Designing a minibinder against a DUF385 domain-containing protein

A tryptophan near the start of a helix marked this site on a DUF385 domain-containing protein from the Terrabacteria group. Around it lay a loop bearing serine, methionine and leucine, a largely hydrophobic strand, and a short helical stretch with proline and histidine. Every structure and outcome here was computed, and none was tested by experiment.

The target sequence was: MLTLEVRGRTSGKIITFPLVVTPIEDQRYLVSMLGNDAQWVKNVRAASGKAYIRCGKRTEVRLEDVPAQQRPPILKKYLQRAPGARPHIPVNKDAPLVEFEKVAADYPVFRIIPVS

The starting binder, 78 residues long, was: QSFEEMSAREKIRFYMSLAKRMLARSAERKARRAGGDEARAREIREEADDLFDAFDGHLNAGASPAEAFRLLERFLRN

Backbone model:
Amino acid sequence: MLTLEVRGRTSGKIITFPLVVTPIEDQRYLVSMLGNDAQWVKNVRAASGKAYIRCGKRTEVRLEDVPAQQRPPILKKYLQRAPGARPHIPVNKDAPLVEFEKVAADYPVFRIIPVS
Amino acid sequence: QSFEEMSAREKIRFYMSLAKRMLARSAERKARRAGGDEARAREIREEADDLFDAFDGHLNAGASPAEAFRLLERFLRN
């Protein structure tokens, strides 16, 4: 888990809250279990992906929107790491990837790209 | 259909709608108390928007509704 800091699209002030990190190989991802209408997703997109993460050290990052076709393995790993998300994503964590393909468009995924 | 029969997603939608309405009502009450100070009224409404966005973020992280609503308590009490 890390702390996400993103600019509020109305106020311009930094909004801070925790999120689960989904690591795959040497990449790290953030997933919205509440879908495309989540406020933090709207704020990230309004900021063109500009954000900060804090896991001890605060780091400027760009959050890159992952195309739906690339989301299934990330969503599957996310469900393994975030048991609290299982009631919200209607796919079993052990299901084949084709089942995740059916819902991939509904669950935004961002790749964490450090700026520096 | 009772609250206990609602799905987890339906319960989240309920809490989001409730939090938004409570914050909006409190923000308008506080803005009226600002006595025509439009800059202050705008700051109050922006604070409510920021609190709603944080509430959303904490629910997305798996916080209970009670934990998420505690973020709003100070703003709502006035």

The binder met the target with its first two helices. Each variant carried one substitution and was compared with the parent sequence, meaning the best design up to that point.

The first variant changed binder Arg9 to His, in the first helix. The arginine had hydrogen-bonded to target Tyr107 and the backbone of target His88. Predicted affinity roughly matched that of the parent sequence, which was retained. The histidine bonded to His88 alone, suggesting that the link to Tyr107 was dispensable.

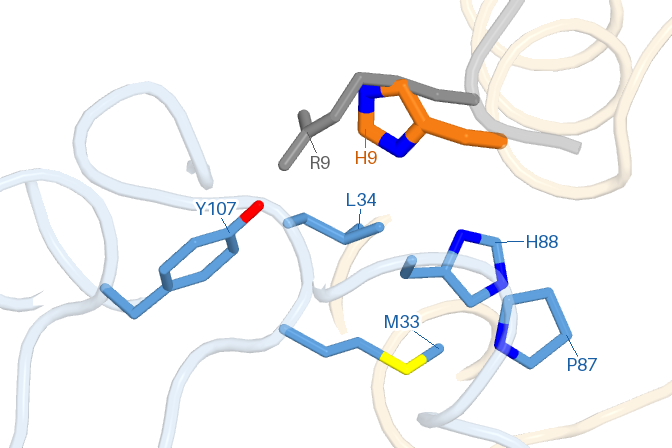
Arg9 to His near target His88 and Tyr107, with the old side chain in gray, the new one in orange and target residues in blue. The close-ups each come from a single predicted structure, whose polar contacts are dashed; the text follows the consensus of the predictions, so the two can differ.

Binder Asp56, in the second helix, lay against target Ala38 and Gln39 and hydrogen-bonded to the backbone of Gln39 and Trp40. The Asp56 to Pro form was predicted to grip far less tightly and was dropped. No reliable binding arrangement emerged. Aspartate is well suited to accepting bonds from the free backbone NH groups at the start of a helix, a role that proline's side chain cannot fill.

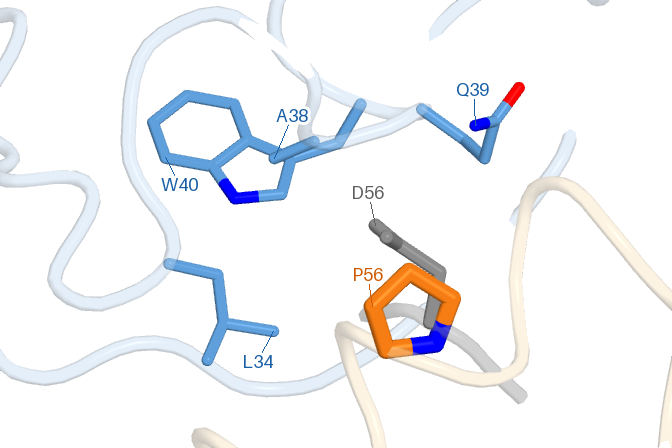
Asp56 to Pro, laid onto the parent's pose beside target Ala38, Gln39 and Trp40.

Asp56 to Trp replaced the same backbone-bonding side chain with a large aromatic one. This variant's modelled grip was far looser than before, and it too was dropped. Again the binder could not be placed with certainty. Since two very different replacements behaved alike, the loss of the aspartate's bonds was a plausible common cause.

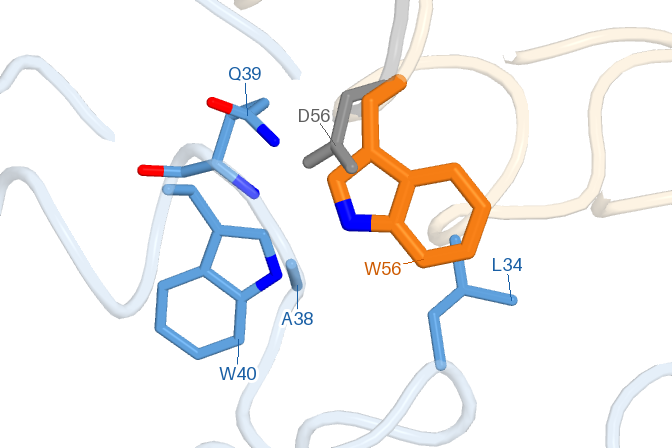
Asp56 to Trp, laid onto the parent's pose beside target Ala38, Gln39 and Trp40.

Binder Ala54, also in the second helix, only grazed Ile15 and Phe17 on the target strand. Carrying Ala54 to Leu, the binder was severely impaired in predicted binding, so alanine stayed. The complex had no dependable geometry. Leucine might have seemed a natural partner for these hydrophobic residues, but there was probably too little room for it.

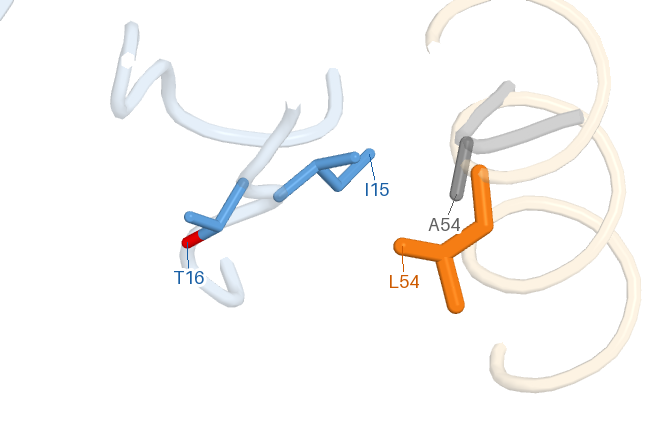
Ala54 to Leu, laid onto the parent's pose near target Ile15 and Thr16.

Phe52 to Tyr added a hydroxyl to a binder ring that rested on target Gln39. Predicted binding improved, and this variant became the parent sequence. Tyrosine rested on the same glutamine. A more polar ring may have suited that polar neighbor, but no new contact explained the gain.

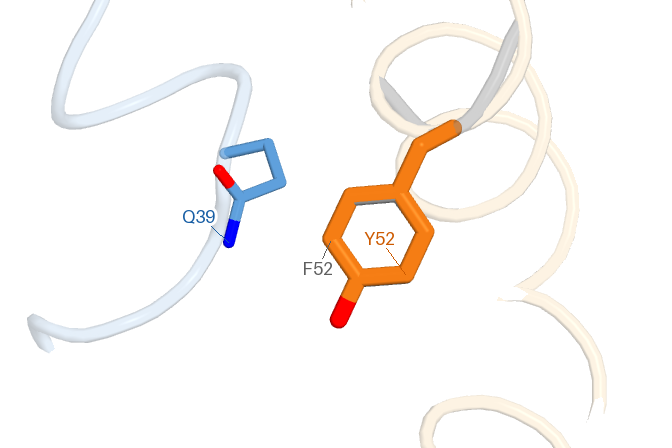
Phe52 to Tyr beside target Gln39.

Binder Gly57 lay close to target Phe17, Pro18, Leu19 and Trp40, with only faint contact. On introducing Gly57 to Arg, we saw looser binding in the prediction, and glycine was kept. The binder took a different pose, with the arginine against target Met33 and Leu34 and bonded to the Met33 backbone. A long side chain apparently could not fit where the helix had approached so closely.

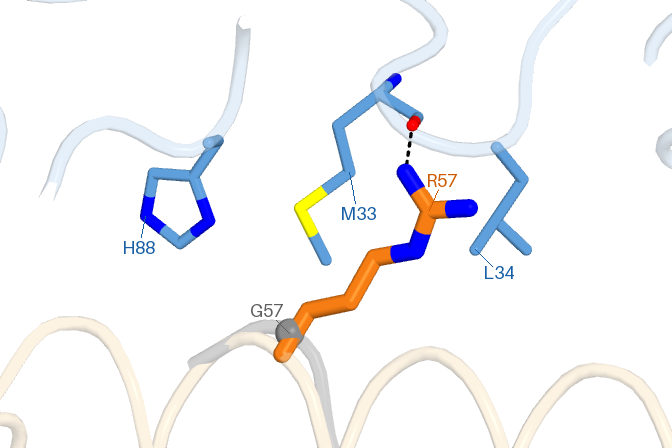
Gly57 to Arg near target Met33, Leu34 and His88, with the old binder laid onto the new pose.

Asn60 to Asp altered a second-helix residue that bonded to the backbone of target Met33 and touched Leu34 and Trp40. Predicted affinity increased greatly, making this the new parent sequence. The aspartate hydrogen-bonded to Ser32, Trp40 and the backbone of Met33 and Leu34, while nestling against Ser32, Leu34 and Trp40. Elsewhere, binder Met16 reached target Leu34, and binder Ala61 reached target Leu19. The pocket seemed rich in hydrogen-bond donors, which would favor a carboxylate, with both oxygens accepting, over an amide of almost the same shape.

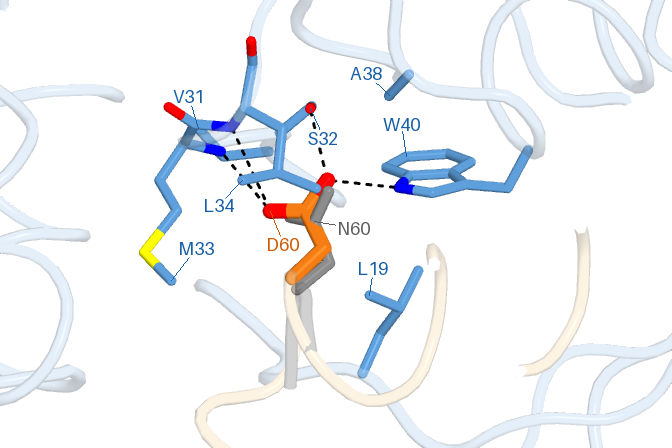
Asn60 to Asp among target Ser32, Met33, Leu34 and Trp40.

Back in the first helix, binder Ile12 leaned on target Leu34 and His88. The Ile12 to Thr form was expected to grip about as tightly and was not adopted. The smaller threonine touched only His88, so the contact with Leu34 appeared to contribute little.

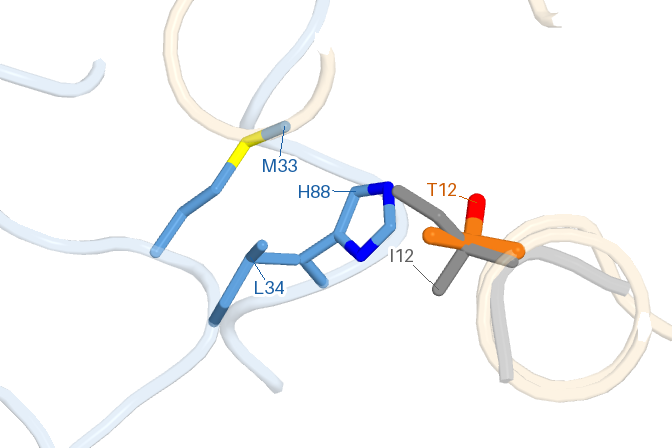
Ile12 to Thr near target Leu34 and His88.

Asp60 to Thr replaced the binder carboxylate that bonded to the Ser32 loop and Trp40. The variant's predicted grip was much looser than before, so aspartate remained. Threonine touched target Leu19, Leu34 and Trp40 but formed no hydrogen bonds with the target, and the contacts from binder Met16 to Leu34 and Ala61 to Leu19 disappeared. A short, neutral hydroxyl was evidently a poor stand-in for the carboxylate.

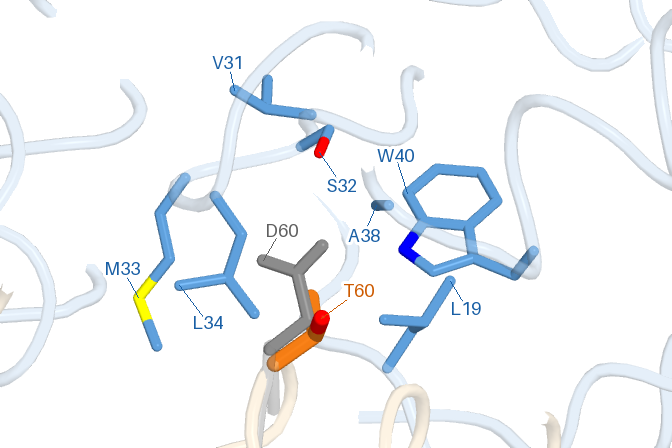
Asp60 to Thr among target Leu19, Ser32, Leu34 and Trp40.

Binder Glu46, in the second helix, sat against Ser11 in a target loop. With Glu46 to Asp, the binder was essentially unchanged in computed binding, and the parent sequence stood. The shorter acid still reached Ser11, suggesting that length mattered little here.

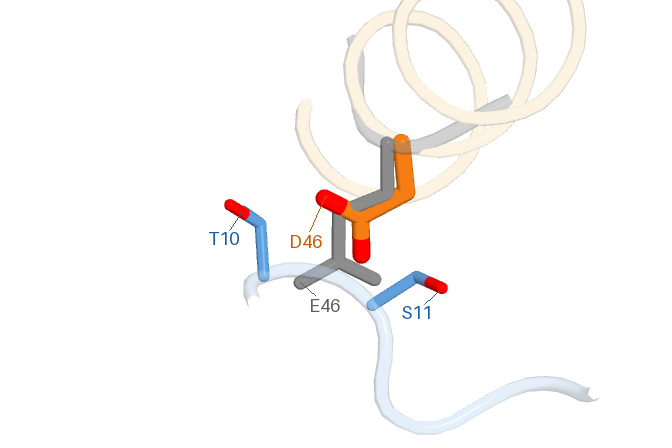
Glu46 to Asp near target Thr10 and Ser11.

Ala8 to Tyr enlarged a first-helix residue that touched target Pro87. Modelled binding remained comparable, and the substitution was set aside. Tyrosine covered both Pro87 and His88, while binder Ile12 lost touch with target Leu34. Extra contact on this patch seemed to bring no net benefit.

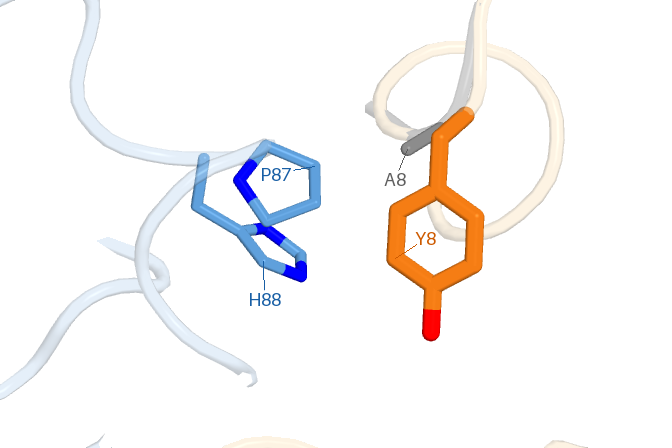
Ala8 to Tyr beside target Pro87 and His88.

Binder Asp53 formed a salt bridge with the target's Arg9, hydrogen-bonded to Asn43, and lay against Ile15 and Gln39. When Asp53 to Tyr was introduced, the prediction showed far looser binding, and aspartate was kept. Tyrosine still met Ile15 and Gln39 but made neither polar bond. Binder Met16, His58 and Ala61 also lost contact with target Leu34, Phe17 and Leu19, respectively. The bulky ring probably both left polar partners unsatisfied and disturbed the seating of the helix.

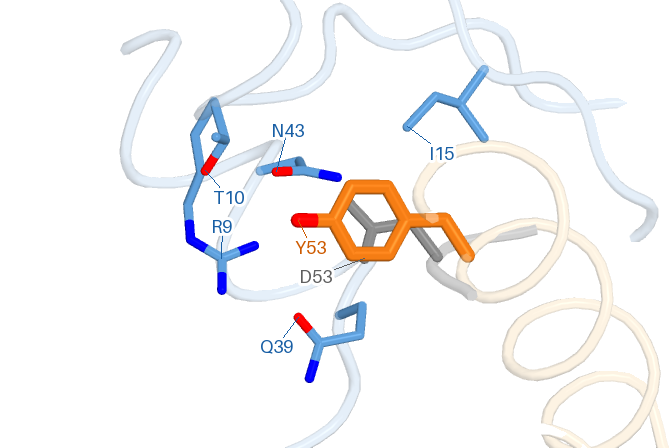
Asp53 to Tyr among target Arg9, Ile15, Gln39 and Asn43.

Ile12 to Leu moved the branch point of the binder side chain touching target Leu34 and His88. Computed affinity was about level with that of the parent sequence, which was retained. Leucine preserved both contacts, so precise shape seemed unimportant here.

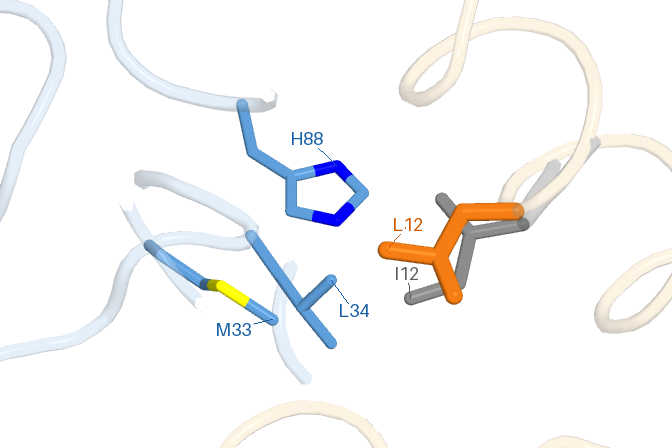
Ile12 to Leu near target Leu34 and His88.

Binder Ala61, late in the second helix, pressed on target Pro18 and Leu19. The Ala61 to Gly form was predicted to grip more tightly and became the parent sequence. Glycine merely brushed Met1, Pro18, Leu19 and Val20. Removing the methyl group may have eased crowding against the strand, although the contacts alone did not establish why.

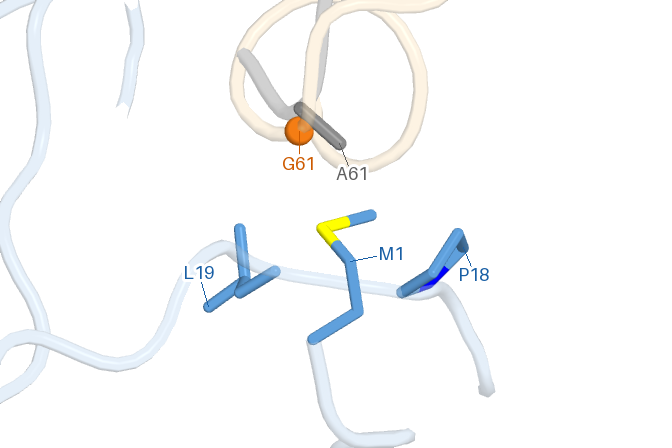
Ala61 to Gly near target Met1, Pro18 and Leu19.

Glu46 to His removed the binder's negative charge beside target Ser11. The expected grip was no tighter or looser than before, and glutamate stayed. Histidine touched Thr10 as well as Ser11. Together with the aspartate variant, this implied that the position demanded neither a particular length nor a charge.

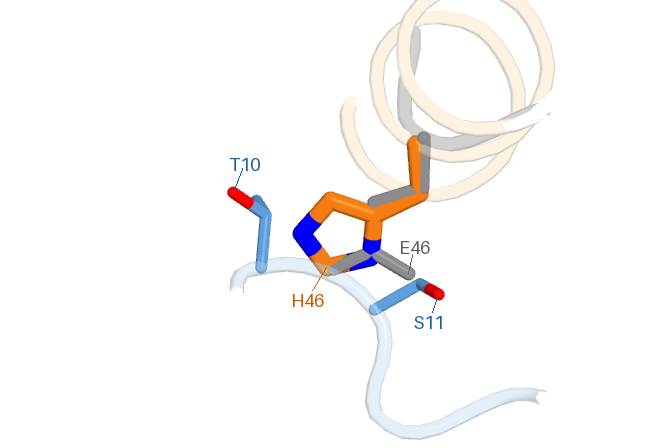
Glu46 to His near target Thr10 and Ser11.

In the current parent sequence, binder Ile12 touched only target His88. Carrying Ile12 to Phe, the binder showed little change in predicted binding, so isoleucine remained. The ring likewise met only His88. Small polar, aliphatic and aromatic side chains had all served here, as would fit a permissive edge of the interface.

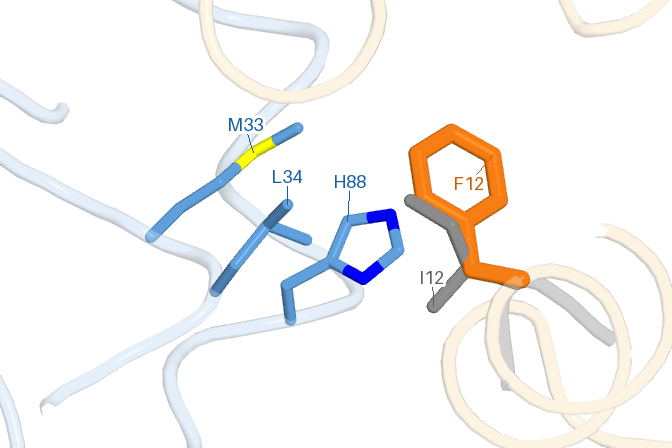
Ile12 to Phe near target Leu34 and His88.

Asp50 to Lys reversed the charge of a binder residue that hydrogen-bonded to target Ser11 and lay on Ile15. Predicted binding stayed comparable, and the substitution was not carried forward. Lysine lay along Lys13 and Ile15 without the Ser11 bond. Binder Met16 left target Leu34, and binder Asp53 lost its salt bridge to target Arg9. That bridge alone was therefore unlikely to account for the large effect of Asp53 to Tyr.

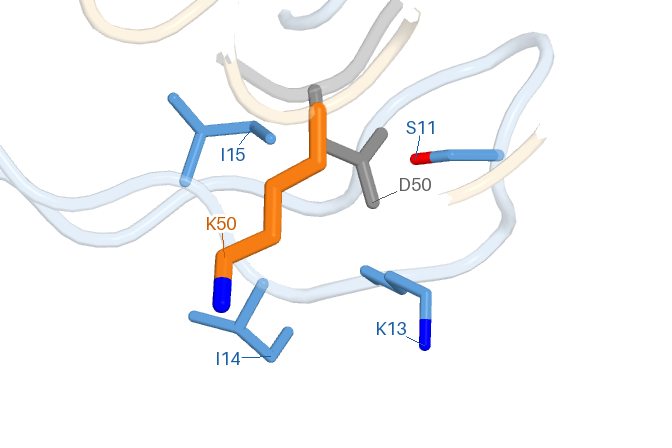
Asp50 to Lys near target Ser11, Lys13 and Ile15.

Asp60 to Phe put an aromatic ring in place of the binder's bonds to Ser32, Trp40 and the loop backbone. With this substitution we saw much looser modelled binding, and aspartate was retained. The ring spread across target Leu19, Val31, Ser32, Met33, Leu34 and Trp40 without hydrogen bonding. Binder Arg9 came to rest on target His88, while binder Met16 lost Leu34. Broad hydrophobic contact apparently could not make up for leaving the pocket's donors unpaired.

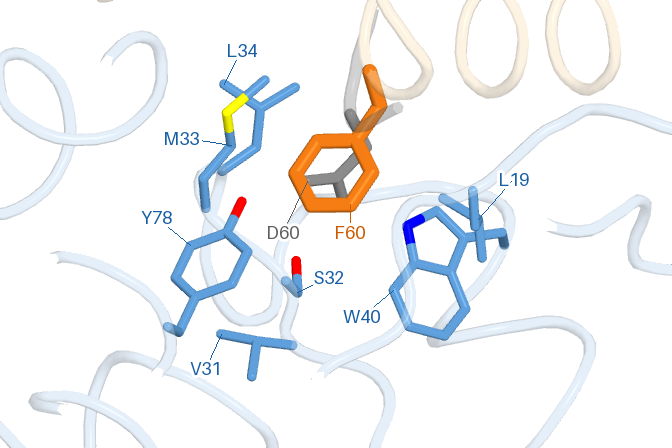
Asp60 to Phe among target Leu19, Val31, Ser32, Met33, Leu34 and Trp40.

Gly57 to Pro changed the binder residue that skimmed target Phe17, Pro18, Leu19 and Trp40. Predicted affinity decreased sharply, and glycine stayed. No trustworthy arrangement of the complex was found. Like arginine, proline added bulk where space seemed scarce, and it may also have distorted the helix.

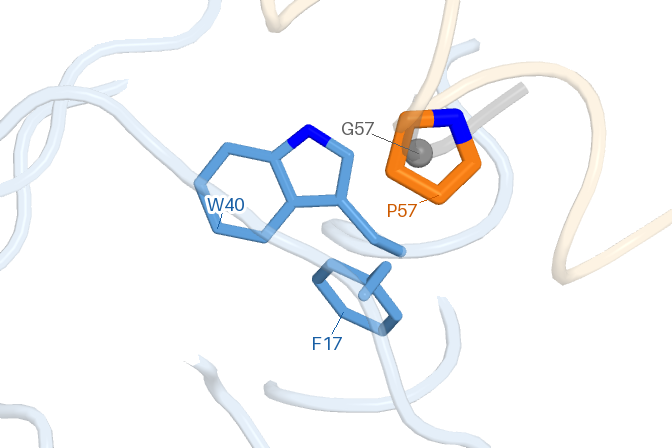
Gly57 to Pro, laid onto the parent's pose near target Phe17 and Trp40.

The best design overall combined Phe52 to Tyr, Asn60 to Asp and Ala61 to Gly. It was predicted to bind far better than the starting binder, with a confidently modelled interface.

Its sequence was: QSFEEMSAREKIRFYMSLAKRMLARSAERKARRAGGDEARAREIREEADDLYDAFDGHLDGGASPAEAFRLLERFLRN

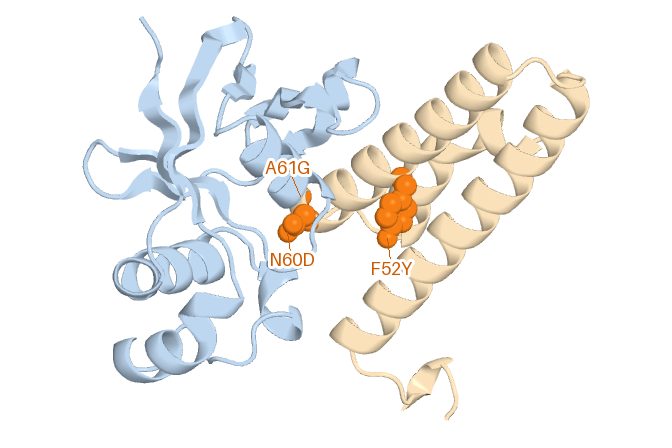
The whole final complex, with the target in pale blue, the binder in pale orange and side chains that differ from the start as orange spheres.

Taken together, the predictions favored an interface carried by aspartates on the binder's second helix. Asp60 engaged target Ser32, Trp40 and the backbone of Met33 and Leu34, Asp56 met the backbone of Gln39 and Trp40, and Asp53 lay between target Arg9 and Asn43. They also favored very small residues facing the strand from Ile15 to Leu19, namely alanine at binder position 54 and glycine at 57 and 61, and they preferred tyrosine to phenylalanine at 52, against Gln39. Binder positions 8, 9, 12, 46 and 50 tolerated every substitution tried. What the predictions disfavored was giving up the aspartates at 53, 56 or 60, even for wider hydrophobic contact, and placing bulk or proline where the helix ran closest to the target.